# Side-chain swaps in a minibinder against an SMI1/KNR4 family protein

The target is an SMI1/KNR4 family protein from Actinomycetes.

Target sequence: MNKANYSERLAPAGLIFLGLMGRESPLVPPTLAALAPGYPPESGAWPRAVVGTDVPDFIAIANAGWFEISLRGGLVVDDREFLVAVEISEGDWWWAHVKLAECWDMMGAGSAAALGTGFGVPDFAMLSLAGDVIVCGTAGGDMIGAVVVNKFHDLTGLRELADWKAGWPGTPQQERHAARRWLESIDH

Starting binder sequence: MGWNLLISTADRLAEAVADAYEEEGEDDIEELVEEAVEEALKDEPGLFRGELIFQVSFNVRRIRAAR

Computed backbone of the complex, before any changes:
Amino acid sequence: MNKANYSERLAPAGLIFLGLMGRESPLVPPTLAALAPGYPPESGAWPRAVVGTDVPDFIAIANAGWFEISLRGGLVVDDREFLVAVEISEGDWWWAHVKLAECWDMMGAGSAAALGTGFGVPDFAMLSLAGDVIVCGTAGGDMIGAVVVNKFHDLTGLRELADWKAGWPGTPQQERHAARRWLESIDH
Amino acid sequence: MGWNLLISTADRLAEAVADAYEEEGEDDIEELVEEAVEEALKDEPGLFRGELIFQVSFNVRRIRAAR
Repeated sequence: MNKANYSERLAPAGLIFLGLMGRESPLVPPTLAALAPGYPPESGAWPRAVVGTDVPDFIAIANAGWFEISLRGGLVVDDREFLVAVEISEGDWWWAHVKLAECWDMMGAGSAAALGTGFGVPDFAMLSLAGDVIVCGTAGGDMIGAVVVNKFHDLTGLRELADWKAGWPGTPQQERHAARRWLESIDH
Repeated sequence: MGWNLLISTADRLAEAVADAYEEEGEDDIEELVEEAVEEALKDEPGLFRGELIFQVSFNVRRIRAAR
């Protein structure tokens, strides 16, 4: 797998590939970020924007919803740059630094390509450059959309999962170090 | 990798593994997990084997601790 593959894989979504983040960065690992929506907050629910696939123009509605909650949540800011999880090699995931083009399509063309991970539905994990806002694509039953996870440093379950990954003999060394580095960065 | 599907699959497989382990008592949990994952991959080959094993193993531990 090479860098040209990332640009071509992300172009259908309207994401301009700027490079891979350094592996020493103290960011939540992508494999943990992708699972964060499964750990609900103490009260309420994570903000989400979803639409039924039986609704006319549901792709456009889902895309508008993704953009709205991404702006409100702080993923998309003035520079339109953020991180998206990409598979470097089989089983090895990290953060790709991207810029949102003027013409984009997360829920349609993007999810039919890399953002769907081979399933053709929204199945992506995104992280703010500051490392504090996660936005994931979600699909289930007859709906698609996006969910925002913030304050995830306070999620006991996610921290337990990170600690488990950091100590799991079957986890590649790079991933163990990334999980440990993230946990240390949040002063717990 | 199918993150949405991975979460739901791992939950289902972990319950099955925990139940099987309790019923048989002497089976190797790691082998039960690997067997369950291999069967699931036949139906959903797009799921990532390593992450599914990892997540099922984690979920089994949590289920057993709660019982």

Every structure and binding effect described here is a computational prediction, not an experimental measurement.

## G2D

Compared with the starting design, which serves as the template, the binder carrying G2D shows about the same predicted affinity. Binder Gly2 lies in the N-terminal loop, where its backbone hydrogen-bonds to target Thr117 and Asp123. Aspartate loses these bonds and brings a negative charge close to Asp123. Elsewhere, binder Arg62 gains a salt bridge with target Glu160, which may offset the cost. The template keeps Gly2.

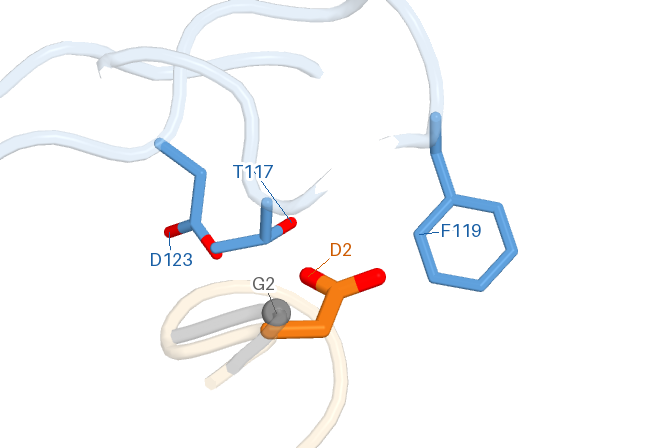
G2D, with the old side chain in gray, the new one in orange, and target Thr117, Phe119 and Asp123 in blue. In every panel, a dashed line is a polar contact in that particular model; the text follows the consensus of the predictions, so the two can differ.

## N4S

With N4S on the binder, predicted binding stays roughly level with the template. Binder Asn4, in helix 1, hydrogen-bonds to target Asp123 and the backbone of Pro122, and rests against Thr138. Serine is also small and polar and might fill a similar role, but the mutant's placement is too uncertain to tell. The swap is not kept.

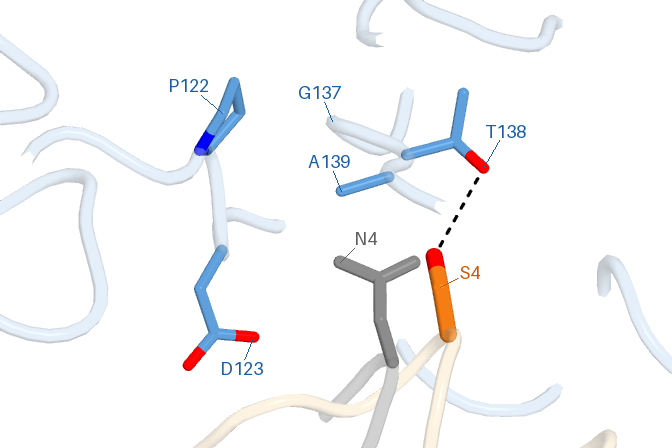
N4S beside target Pro122, Asp123 and Thr138.

## G2I

Carrying G2I, the binder is expected to attach less firmly. The mutant has no reliable modelled position, so the fate of the backbone bonds to target Thr117 and Asp123 is unknown. Since aspartate is tolerated here, the difficulty may be isoleucine's hydrophobicity or its β-branching, which restricts the shapes a loop can take. Gly2 stays.

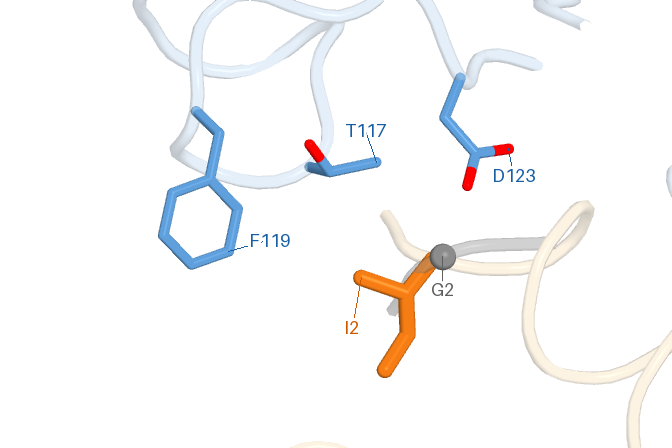
G2I near target Thr117, Phe119 and Asp123.

## E51L

For E51L, the prediction is weaker binding than the template's. Binder Glu51, in helix 3, forms a salt bridge with target Lys165 while lying near the like-charged Glu175. Leucine would remove both attraction and repulsion, so the result suggests that the attraction matters more, although the modelled complex is too doubtful to confirm this. The template is unchanged.

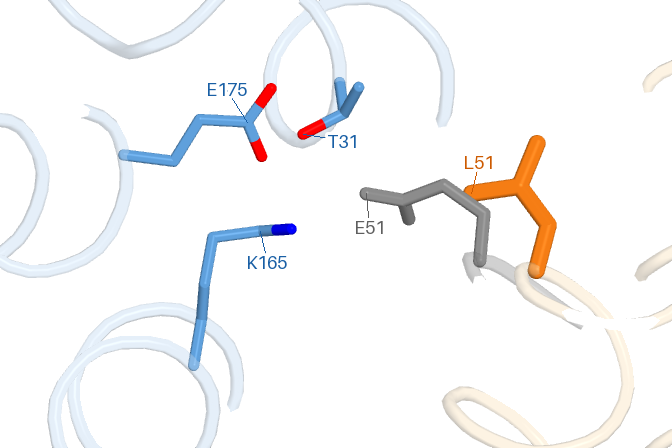
E51L with target Lys165 and Glu175.

## I7Y

I7Y is predicted to weaken binding. Binder Ile7, in helix 1, makes a hydrophobic contact with target Leu35. Tyrosine is longer and ends in a polar hydroxyl, so it may fit poorly where two aliphatic side chains meet. No dependable structure of the mutant complex supports that inference. Ile7 is retained.

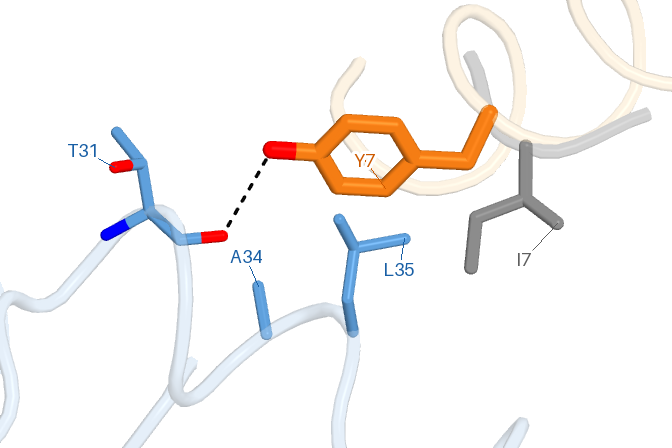
I7Y next to target Thr31, Ala34 and Leu35.

## F54Y

Relative to the template, the F54Y mutant shows a loss of predicted affinity. Binder Phe54, in helix 3, nestles among target Leu161, Trp164, Lys165 and Trp168. Tyrosine adds only a hydroxyl, which could crowd this largely nonpolar patch or be buried without a partner. The mutant's uncertain placement leaves both possibilities open, and the swap is dropped.

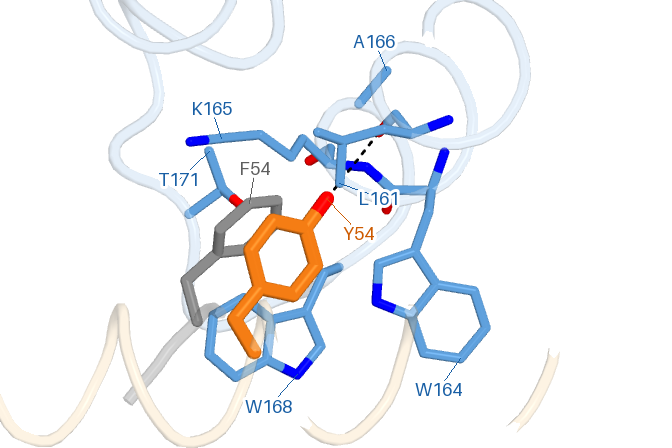
F54Y among target Leu161, Trp164, Lys165 and Trp168.

## N4F

With N4F on the binder, computed binding falls below that of the template. Phenylalanine cannot supply the side-chain hydrogen bonds that binder Asn4 makes to target Pro122 and Asp123. Given that serine is tolerated, the site probably prefers something small and polar, though this mutant's contacts cannot be assigned reliably. Asn4 stays.

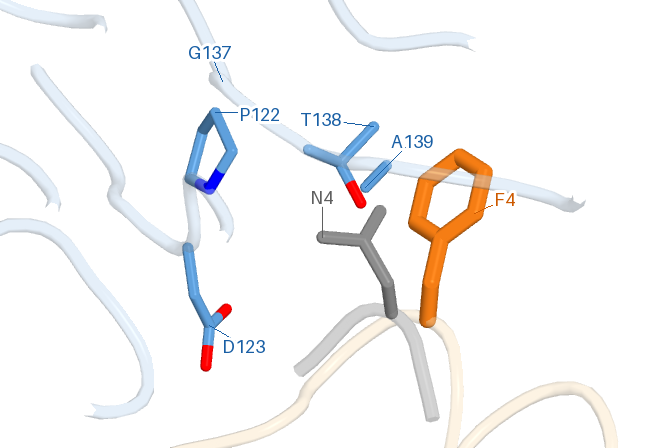
N4F beside target Pro122, Asp123 and Thr138.

## M1R

Carrying M1R, the binder is expected to attach about as firmly as the template. Binder Met1 lies against target Trp93 and hydrogen-bonds through its backbone to Thr117. Arginine gives up these contacts and only grazes target Phe119 and Asp123, while binder Asn4 loses its bond to target Pro122. A new salt bridge between binder Arg62 and target Glu160 may compensate. The swap is not carried forward.

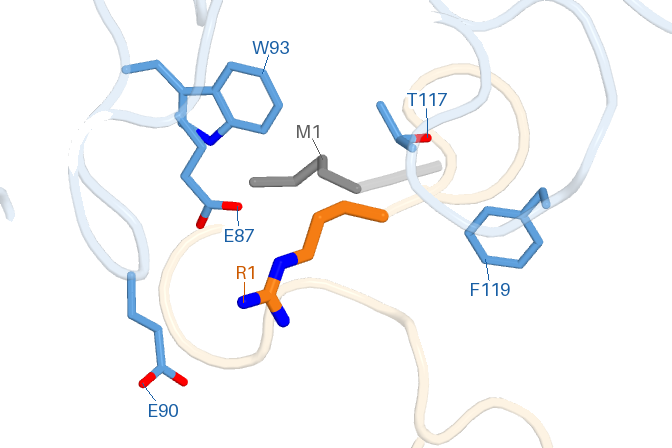
M1R with target Glu90, Trp93, Thr117 and Phe119.

## E51A

The prediction for E51A is weakened binding. Alanine suits a helix but cannot form a salt bridge with target Lys165. The mutant's binding geometry is unresolved, yet a loss with both alanine and leucine points to the missing charge more than to side-chain size. The template keeps Glu51.

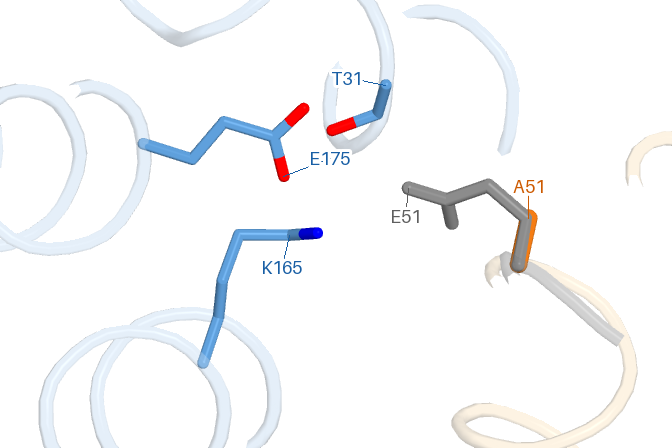
E51A laid onto the earlier design's pose, near target Lys165 and Glu175.

## E51K

E51K lowers predicted affinity. Reversing the charge could in principle attract target Glu175, but it would also set one lysine against another at target Lys165. No trustworthy arrangement emerges for the mutant, so the importance of the salt bridge remains an inference, consistent with all three replacements. Glu51 again stays.

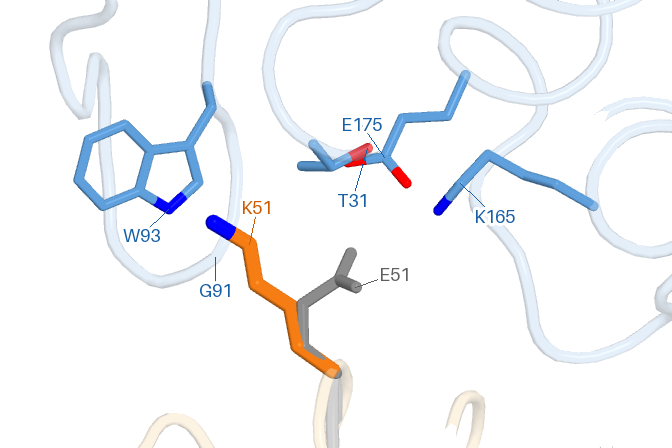
E51K laid onto the earlier design's pose, with target Trp93, Lys165 and Glu175.

## L5F

In comparison with the template, the binder carrying L5F shows a large gain in predicted affinity. Binder Leu5, in helix 1, only brushes target Phe119, and phenylalanine makes no consistent target contact at all. The neighboring binder Leu6, however, now meets target Leu35. The ring may alter how the helix sits, but the contacts do not explain so large a gain. This mutant becomes the template.

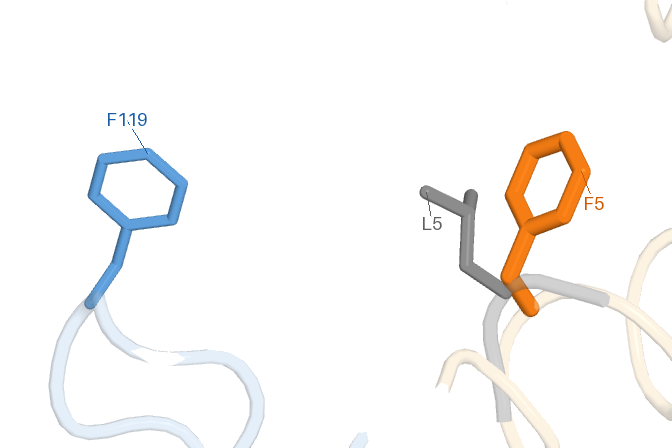
L5F with target Phe119.

## F54L

With F54L on the binder, predicted binding rises above that of the L5F template. In that template, binder Phe54 touches target Leu161 and Trp164. Leucine leaves Leu161, fits against Trp164, Lys165 and Trp168, and makes a backbone hydrogen bond to Trp164. Binder Ile53 also gains contact with target Trp168.

A smaller hydrophobic side chain may let helix 3 settle more snugly against the target's tryptophans, which would also fit the loss with the larger tyrosine. The template is now L5F+F54L.

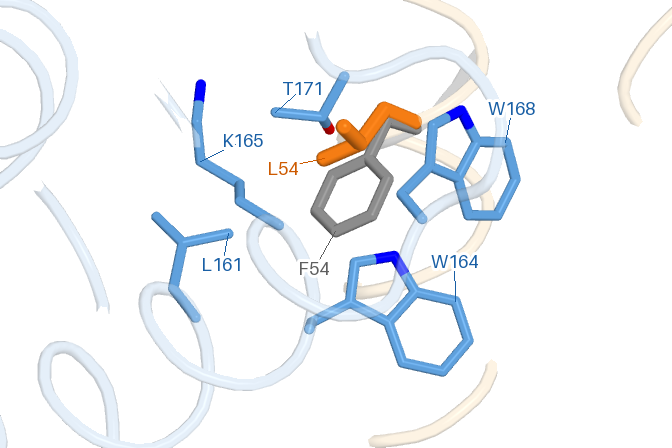
F54L, with the old binder laid onto the new pose, among target Leu161, Trp164, Lys165 and Trp168.

## N59K

Carrying N59K, the binder is expected to attach more firmly. Position 59, in binder helix 3, makes only glancing contact with target Tyr39, whether it holds asparagine or lysine. Elsewhere, binder Met1 gains a backbone hydrogen bond to target Thr117, and binder Phe48 meets target Phe119. In exchange, binder Leu6 leaves target Leu35, and binder Gln55 loses a hydrogen bond to target Tyr39. These mixed changes offer no clear cause for the gain. The template becomes L5F+F54L+N59K.

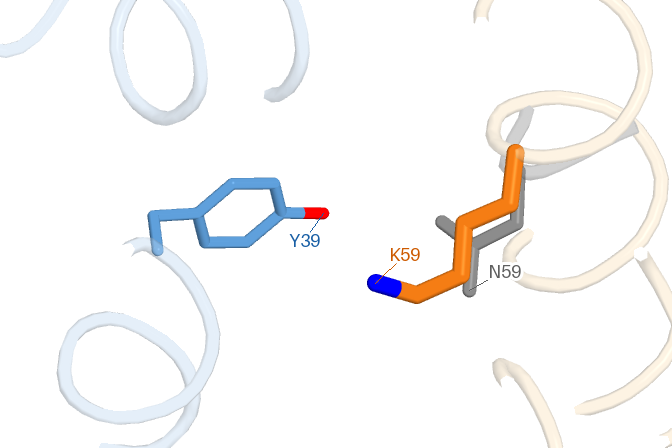
N59K near target Tyr39.

## W3F

For W3F, the prediction is much weaker binding than the template's. Binder Trp3, in helix 1, lies against target Ala34, Trp93 and Asp123. Phenylalanine keeps the backbone hydrogen bond to Asp123 and touches target Thr31 and Ala34, but no longer packs against Trp93 or Asp123.

The losses spread: binder Asn4 gives up a hydrogen bond to target Asp123, and binder Phe48 and Arg62 part from target Phe119 and Tyr39, respectively. The larger indole ring probably spans this site in a way that helps seat the whole binder. Trp3 is retained.

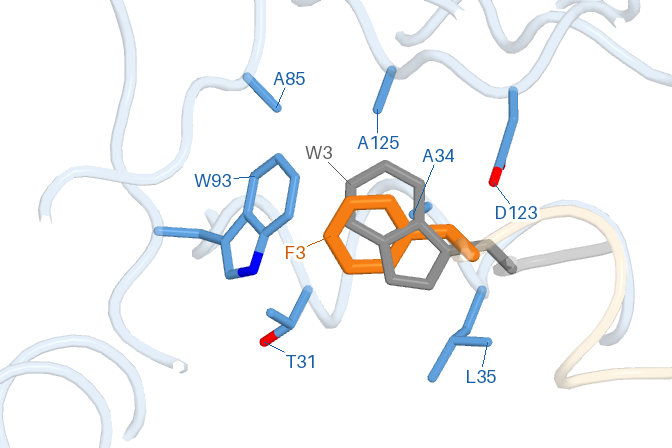
W3F among target Thr31, Ala34, Trp93 and Asp123.

## G46L

G46L has essentially no effect on predicted binding. Position 46 lies in a binder loop, where neither glycine nor leucine makes lasting contact with the target. The added hydrophobic surface presumably has nothing there to engage, and the template stays as it is.

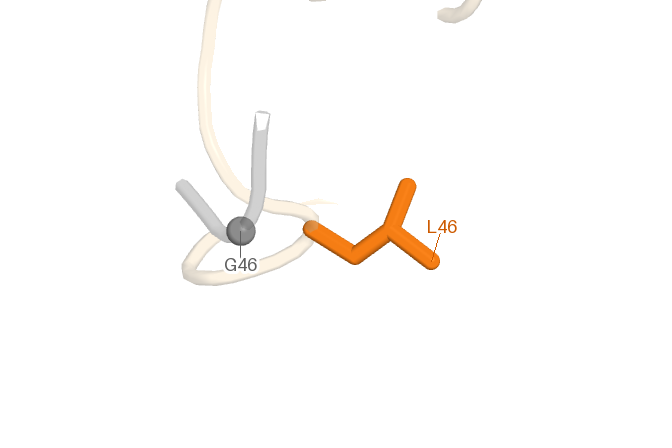
G46L, with no target residue close enough to be drawn.

## M1F

Compared with the template, the M1F mutant shows a large loss of predicted affinity. Binder Met1's contact with target Trp93 and its backbone bond to Thr117 disappear, leaving phenylalanine just skimming Thr117 and Asp123. Binder Gly2 and Asn4 also lose their hydrogen bonds to target Asp123.

Arginine, in an earlier template, gives up Trp93 without a net penalty. The likelier cause here is therefore that the rigid ring disturbs the neighboring bonds to Asp123. Met1 stays.

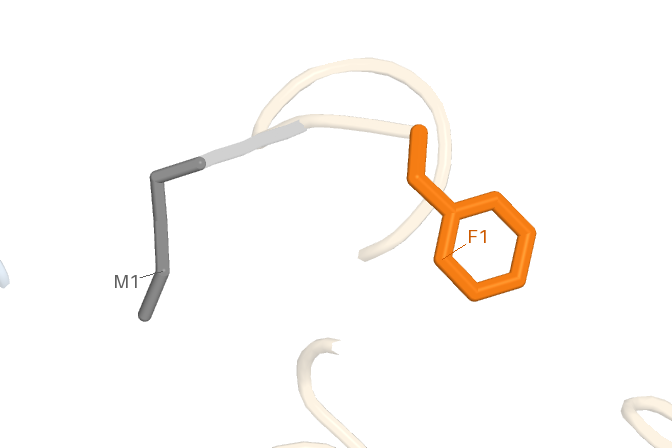
M1F, with the old binder laid onto the new pose and no target residue near enough to be drawn.

## G2N

With G2N on the binder, computed binding is about level with the template. The backbone bond from binder Gly2 to target Asp123 is lost, and Asn2 settles against target Phe119 as binder Phe48 leaves it. These changes appear to balance, and like aspartate, asparagine is polar and lacks isoleucine's β-branch. The swap is not kept.

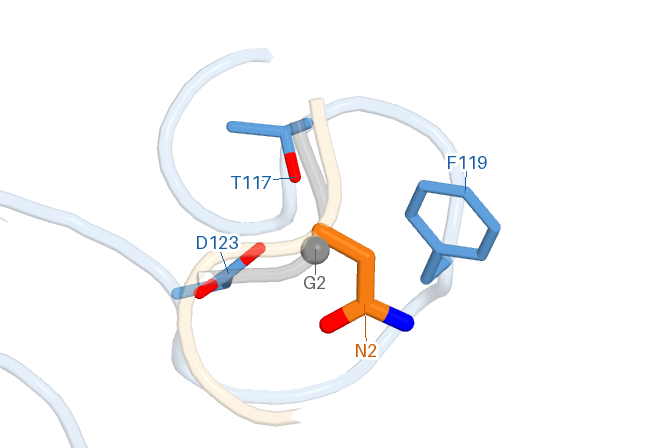
G2N near target Thr117, Phe119 and Asp123.

## L5F+F54L+N59K

The best design overall carries L5F+F54L+N59K. It is predicted to bind far better than the starting design, and its interface is modelled with confidence.

Final binder sequence: MGWNFLISTADRLAEAVADAYEEEGEDDIEELVEEAVEEALKDEPGLFRGELILQVSFKVRRIRAAR

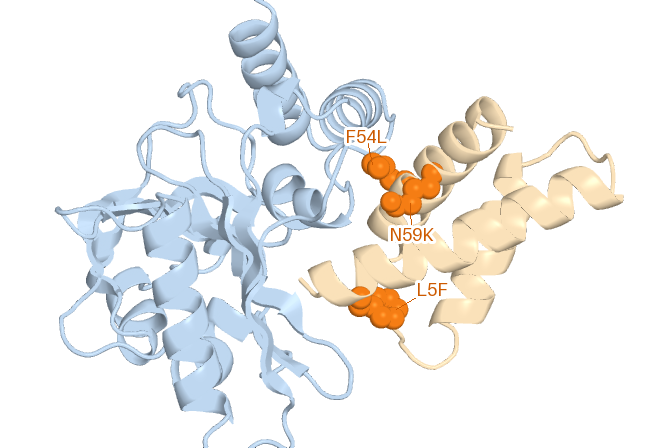
The whole final complex, with the target in pale blue, the binder in pale orange and the side chains that differ from the start as orange spheres.

## What this target wants from a binder

The predictions favor a binder that grips two regions. In the first, the binder's N-terminus gathers hydrogen bonds around target Asp123 and covers target Trp93. Here they favor tryptophan at binder position 3, a small polar residue at 4, and isoleucine at 7 against target Leu35. Position 1 accepts a flexible methionine or arginine, and position 2 accepts glycine, aspartate or asparagine.

In the second region, binder helix 3 lies along target Trp164 and Trp168. The predictions favor a compact hydrophobic leucine at binder position 54 and glutamate at 51, paired with target Lys165. Binder Ile53, Ser57, Phe58, Arg61 and Arg62 complete this face, although no swap tests them. Binder Phe5 and Lys59 are also favored, despite making little or no direct contact.

The swaps predicted to be most costly are phenylalanine at positions 1 and 3. The predictions also argue against isoleucine at 2, phenylalanine at 4, tyrosine at 7 or 54, and removing or reversing the negative charge at 51.